The target was the bacterial ATP synthase epsilon chain.

Target sequence: MAETFPFRLIAPTGIAYEGPVEEVIAVGALGEFGVLANHINYITSILPCVVTLRLGDGSVTEYLVTGGLAEVKDGAMTMLADEAMPVTAVDPIAAAPEVQAADAKLSQMSFYDPGYAEAEQALRLARTRAEITHLRRALH

Starting nanobody sequence: EVQLVESGGGLVQPGRSLTLSCAASGFLSSDALAGWYRQAPGKQRELVAAIAGKAQYYADSVKGRFTISRDNAKNSIYLQMNSLRPEDTALYYCAAFDSDEDELYWGQGTQVTVSS

Folding the sequences together gives this model.
């Protein structure tokens, strides 16, 4: 039996997930990392990624997270996310046009334009959504 | 009980700077996870910046323009906002998570309006 620990995913709209988990997998500043029960204290920024939760019953729950900050403290994990959406809510048909539109907008901008960072964020998110669709199809 | 009080909002012209302050009453750990959120009219609240210990997070829309910092002696969290744009107009909220009490605290908000 794998040991569980408390996990909370907080989005601006409220608590997106709260409960015991066996493992959390995410992407931080130094790369992909996993958290298990009794993990040492740890703080990291979170990059746009799929946050994967493995639950006590062996099931997996996945959230598209657009960025944030995560903390492991005294065996509990809290993640403040810019946005958190269940991956089942990602529209696979819309993903490719979103990448094309975001890329076109960014390519028309210079690094000095006031909206450049927002355009980069949009492209990064669109690519993550497209990758989710591709990965789910490949697994089945 | 921890109370968070934001201040420093106001009306400013595009391109100007503004510093928001969030003063905490009561005990808040020096490494507590804290952040600034904002909500524009008709939009969902969004995370702007966060700090825990030495680690910092910034939304892509504010990177390079905003800086979060903490003064533990004053039990306060700050948001320095440079090169303000009309799109930064919002009600700005401070939030802090106290893992010892398993509680998330919110402030009342301070209005920032960027207009010519």
């Amino acid at each position: 039996m794998a040991e569980t620990f408390p996990f909370r995913l907080i989005a601006p709209t409220g608590i997106a997930y709260e409960g015991p988990v066996e493992e959390v997998i995410a992407v931080g500043a130094l790369g992909e990392f996993g958290v298990l029960a009794n993990h040492i204290n740890y703080i990291t920024s979170i990059l746009p990624c799929v946050v994967t939760l493995r639950l006590g019953d062996g099931s997996v729950t996945e959230y598209l997270v657009t960025g944030g900050l995560a903390e492991v403290k005294d065996g509990a994990m809290t993640m403040l996310a810019d946005e958190a959406m269940p991956v089942t809510a990602v529209d696979p048909i819309a993903a490719a046009p979103e990448v094309q539109a975001a890329d076109a907008k960014l390519s028309q901008m210079s690094f000095y334009d006031p909206g450049y960072a927002e355009a980069e964020q949009a492209l990064r998110l669109a690519r993550t959504r497209a990758e989710i669709t591709h990965l789910r199809r490949a697994l089945h | 009980e921890v109370q968070l009080v934001e201040s420093g909002g106001g009306l400013v012209q595009p391109g100007r700077s503004l510093t928001l302050s969030c003063a905490a009453s009561g005990f808040l750990s020096s490494d507590a996870l804290a952040g600034w959120y904002r909500q524009a009219p008709g939009k969902q609240r969004e995370l702007v910046a966060a700090i825990a210990g030495k680690a910092q997070y910034y939304a892509d829309s504010v990177k390079g323009r905003f800086t979060i910092s903490r003064d533990n002696a004053k039990n306060s969290i700050y948001l320095q906002m440079n090169s303000l744009r009309p799109e930064d107009t919002a009600l700005y909220y401070c939030a802090a998570f106290d893992s010892d009490e398993d509680e998330l605290y919110w402030g009342q908000g301070t209005q920032v309006t960027v207009s010519s």

Every structure and every effect on binding described here was computed, not measured.

## D102G

The predicted affinity conferred by D102G trailed that of the starting design, which remained the baseline. In the binder's CDR3 loop, D102 had formed a salt bridge with target R8 while sitting near the like charge of target E18. Glycine removed both the attraction and the repulsion, and the variant could not be placed reliably on the target. In this design, the attraction may have mattered more.

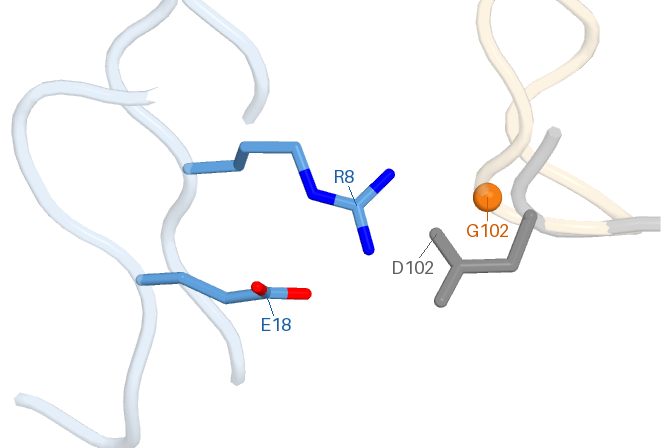
D102G laid onto the baseline's pose, with the old side chain in gray, the new residue in orange and target R8 and E18 in blue. In every panel, a dashed line is a polar contact in that particular model; the text follows the consensus of the predictions, so the two can differ.

## Y57N

The Y57N variant, set against the baseline, was a weaker predicted binder. Y57, in the binder's CDR2, had rested against target G67, G68 and L69, and with asparagine no convincing complex emerged. Glycines leave backbone exposed for a flat ring to cover, a job for which a small polar amide was probably ill suited.

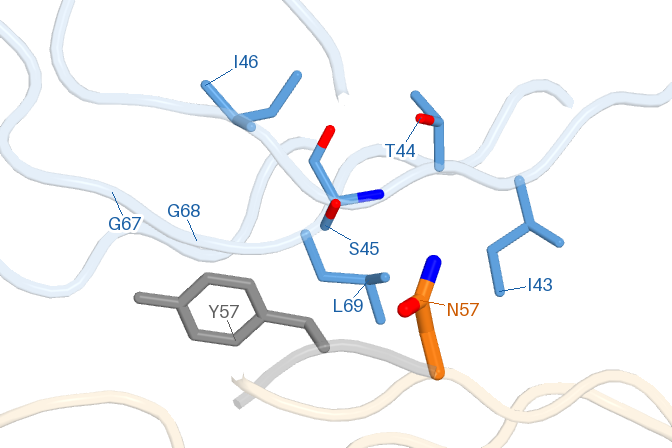
Y57N beside target I43 to I46 and G67 to L69.

## D31N

The D31N variant was predicted to lose affinity. D31, in the binder's CDR1, had paired with target K73, close to the negative charge of target E71. Asparagine kept the shape but dropped the charge, and the binding mode became uncertain. The salt bridge was apparently worth more than relief from E71.

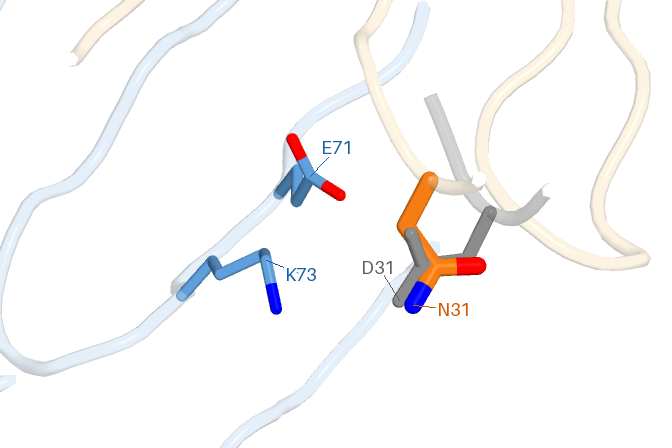
D31N with target E71 and K73.

## A52S

Computed affinity after A52S stood below that of the baseline. The methyl group of binder A52, in CDR2, had packed against target I43, whereas the serine variant had no dependable fit. A hydroxyl is costly to bury beside a hydrocarbon, which may explain the loss.

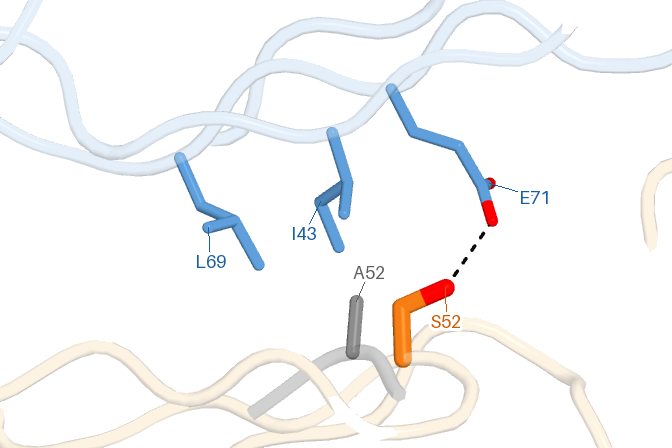
A52S with target I43, L69 and E71.

## D102Y

The modelled affinity conferred by D102Y fell short of the baseline's. Tyrosine gave up the salt bridge to target R8, and the nanobody's position was left unresolved. Since a large neutral residue and a tiny one both did worse in the starting design, the missing charge was a plausible common cause.

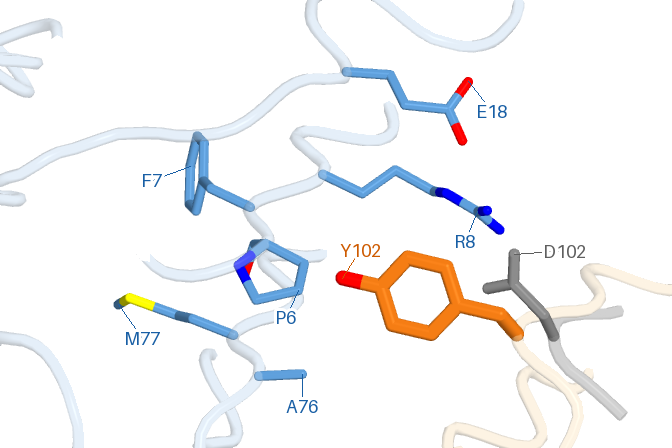
D102Y among target residues including R8, E18 and A76.

## Y57I

Set against the baseline, Y57I was a weaker binder in the predictions. Isoleucine replaced the ring that had covered target G67 to L69, and no well-defined complex resulted. Hydrophobicity alone seemed insufficient here, perhaps because a branched side chain cannot lie flat.

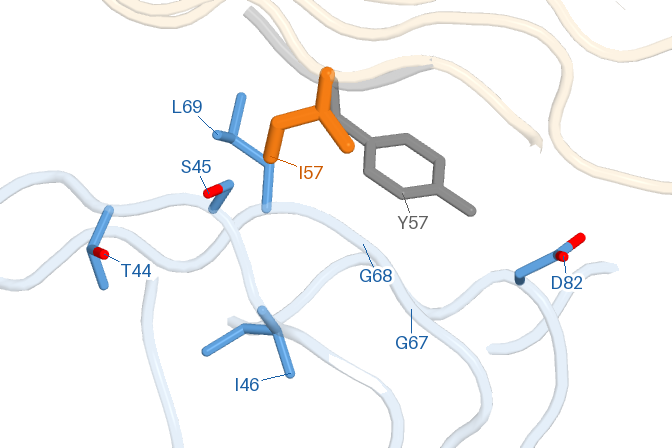
Y57I laid onto the baseline's pose, near target residues including G67, G68, L69 and D82.

## A52F

The A52F variant was expected to lose affinity. Where the binder's alanine had fitted against target I43, phenylalanine left the docking in doubt. Its nonpolar chemistry suited that neighbour, so size was the likelier problem.

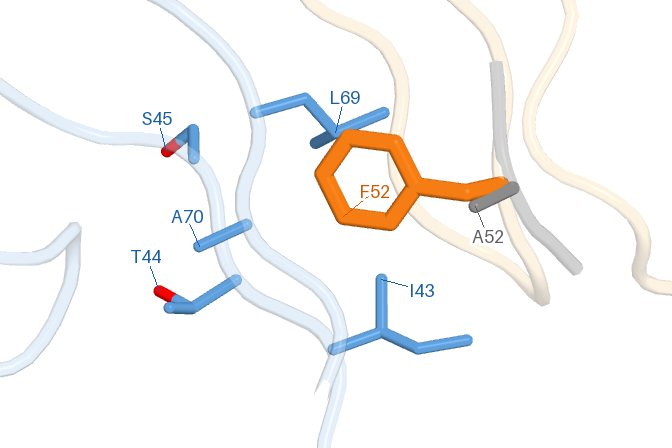
A52F laid onto the baseline's pose, with target I43 to S45, L69 and A70.

## G53T

Predicted affinity after G53T stood below the baseline's. Binder G53, in CDR2, had only grazed target I43, and the threonine variant had no trustworthy placement. So light a contact did not explain the loss, though the loop may have needed a backbone shape that glycine adopts more easily.

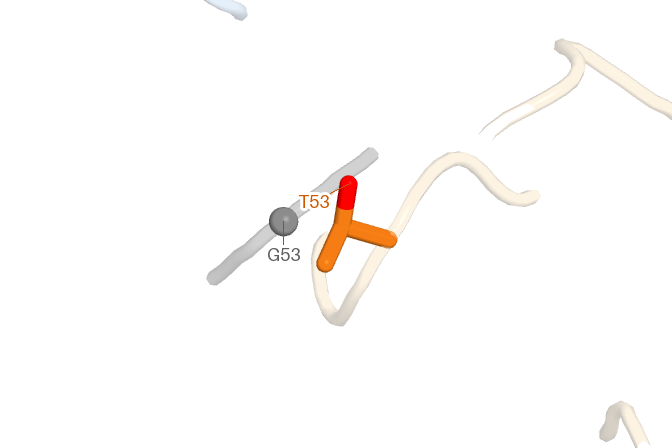
G53T, with no target residue close enough to be drawn.

## A55I

The predicted affinity conferred by A55I exceeded that of the baseline. Alanine at this CDR2 position had packed against target I43, and isoleucine kept that contact while also reaching target L69. Nearby, binder Y57 gained packing against target D82. The larger side chain probably covered the hydrophobic patch more fully. A55I was carried forward into the new baseline.

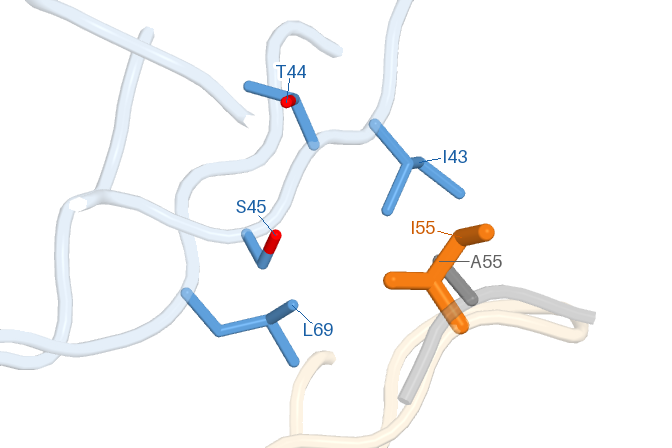
A55I with target I43, T44, S45 and L69.

## D102G on the A55I baseline

The D102G variant, set against this baseline, was predicted to be a roughly equivalent binder. Binder D102 had made a salt bridge and a backbone hydrogen bond with target R8, still close to target E18, while glycine only brushed R8. Better packing in CDR2 may have made the complex less dependent on that charge pair. The baseline kept D102.

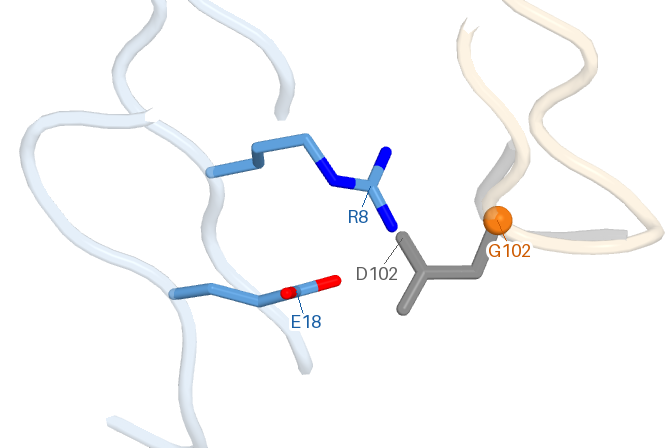
D102G with target R8 and E18.

## A34V

The A34V variant was predicted to gain affinity. Binder A34, in CDR1, had lightly touched target L80, and valine made no consistent contact with the target, so the contacts did not account for the gain. An effect on the nanobody's own packing was one possibility. The baseline became A34V+A55I.

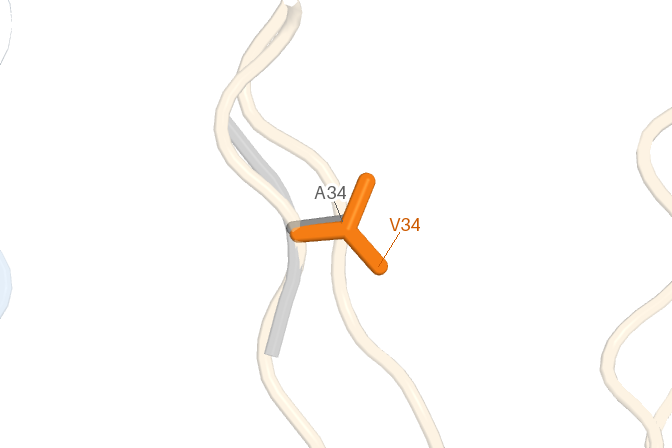
A34V, with no target residue near enough to be shown.

## D102G on the A34V+A55I baseline

Computed affinity after D102G stood about level with that of the baseline. The salt bridge to target R8 again dwindled to a glancing contact, and the repulsion from target E18 disappeared. Binder F97, also in CDR3, shifted from target R8 and T78 onto L80. These changes may have roughly cancelled, and the substitution was not kept.

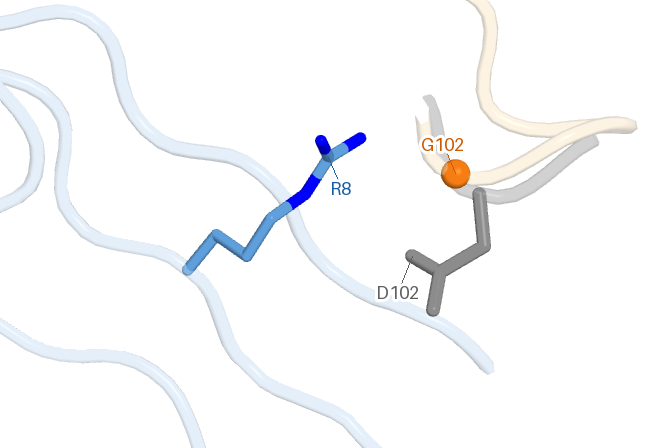
D102G beside target R8.

## A52I

The predicted affinity conferred by A52I trailed the baseline's by a wide margin. With isoleucine in place of the alanine that had met target I43, no clear binding mode remained. The same swap had helped at binder position 55, but position 52 seemed to lack room: serine, phenylalanine and isoleucine were all larger than alanine, and all did worse.

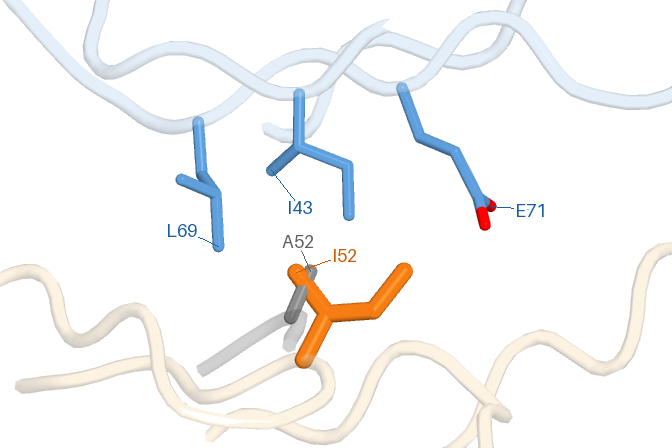
A52I with target I43, L69 and E71.

## G35L

The G35L variant, set against the baseline, was a far weaker predicted binder. Binder G35, in CDR1, had been just within reach of target L80, and with leucine the complex could not be modelled with confidence. The added bulk may have crowded the interface or the nanobody's own side chains, since a faint contact need not mean empty space.

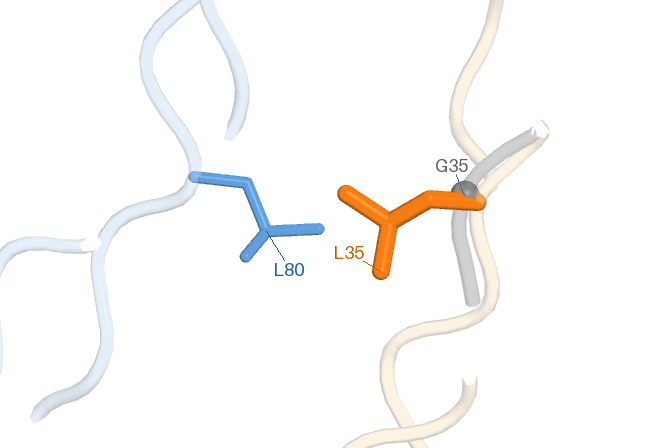
G35L laid onto the baseline's pose, beside target L80.

## L104Q

The L104Q variant was computed to gain affinity. Leucine at this CDR3 position had packed against target I10, whereas glutamine only skimmed target R8 and I15. Elsewhere, binder F97 left target R8 and T78, and both it and the framework's L47 gained packing on target L80.

The benefit may have come from that rearrangement, although a similar F97 shift had accompanied D102G without a gain. L104Q joined the baseline.

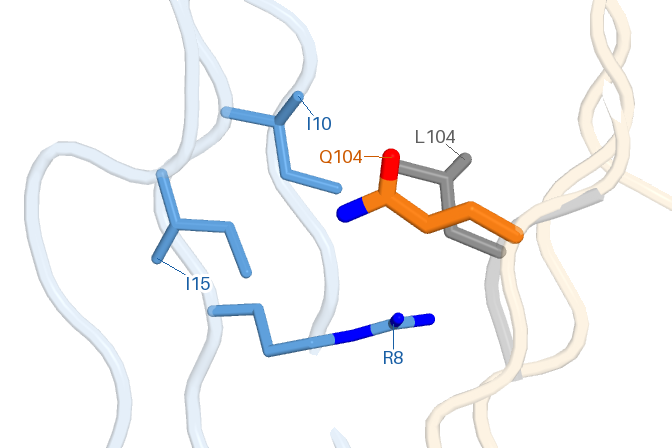
L104Q with target R8, I10 and I15.

## Y57L

Predicted affinity after Y57L stood far below that of the baseline. By now binder Y57 lay against target G67, G68, L69 and D82, and also hydrogen-bonded to D82. Leucine offered neither ring nor hydroxyl, and the variant found no reliable orientation. Together with the asparagine and isoleucine results, this suggested that the site depended on tyrosine's flat face, possibly helped by its polar tip.

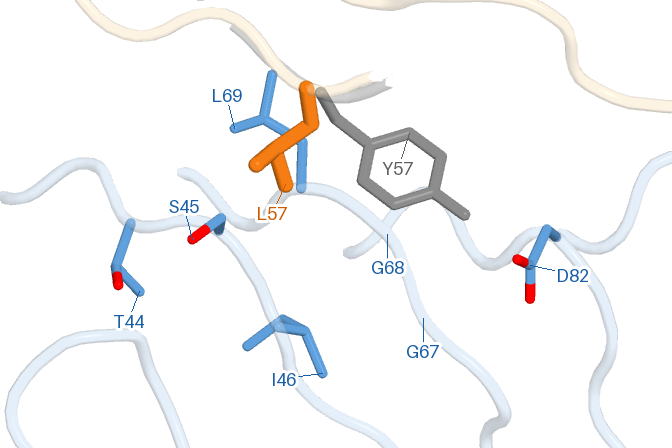
Y57L laid onto the baseline's pose, near target residues including G67, G68, L69 and D82.

## What this target wants from a binder

The best design overall was A34V+A55I+L104Q, predicted to bind far better than the start and modelled with a confident interface.

Final sequence: EVQLVESGGGLVQPGRSLTLSCAASGFLSSDALVGWYRQAPGKQRELVAAIAGKIQYYADSVKGRFTISRDNAKNSIYLQMNSLRPEDTALYYCAAFDSDEDEQYWGQGTQVTVSS

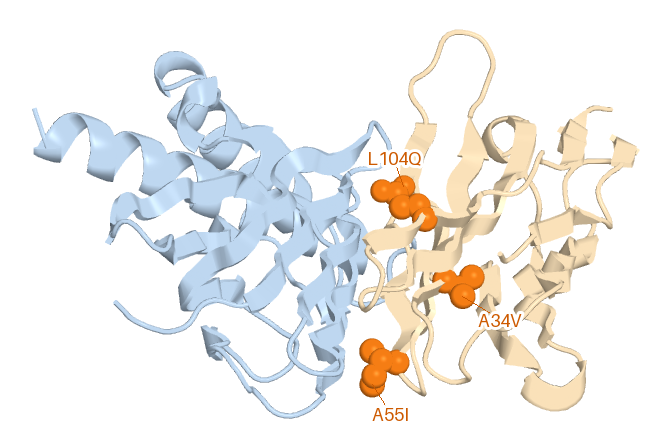
The whole final complex, with the target in pale blue, the binder in pale orange and the side chains that differ from the start as orange spheres.

The predictions favored nonpolar cover for target I43, L69 and L80, supplied by binder L33, L47, A50, A52, I55 and F97. Size had to suit each position: isoleucine beat alanine at 55, while alanine did best at 52. Next to this patch, they favored tyrosine at binder position 57, lying across target G67 to L69 and hydrogen-bonding to D82.

Around that core, the predictions favored a negative charge at binder position 31, facing target K73. Binder S29 also hydrogen-bonded to K73, and framework Y37 and R45 held target P12, though these positions were never varied. The salt bridge from binder D102 to target R8 appeared dispensable once I55 was present. Valine at binder position 34 and glutamine at 104 were preferred despite little or no direct contact.

The changes to avoid in the binder, by these predictions, were enlarging A52, adding bulk at G35 or G53, neutralizing D31, and trading Y57 for a smaller polar or aliphatic side chain.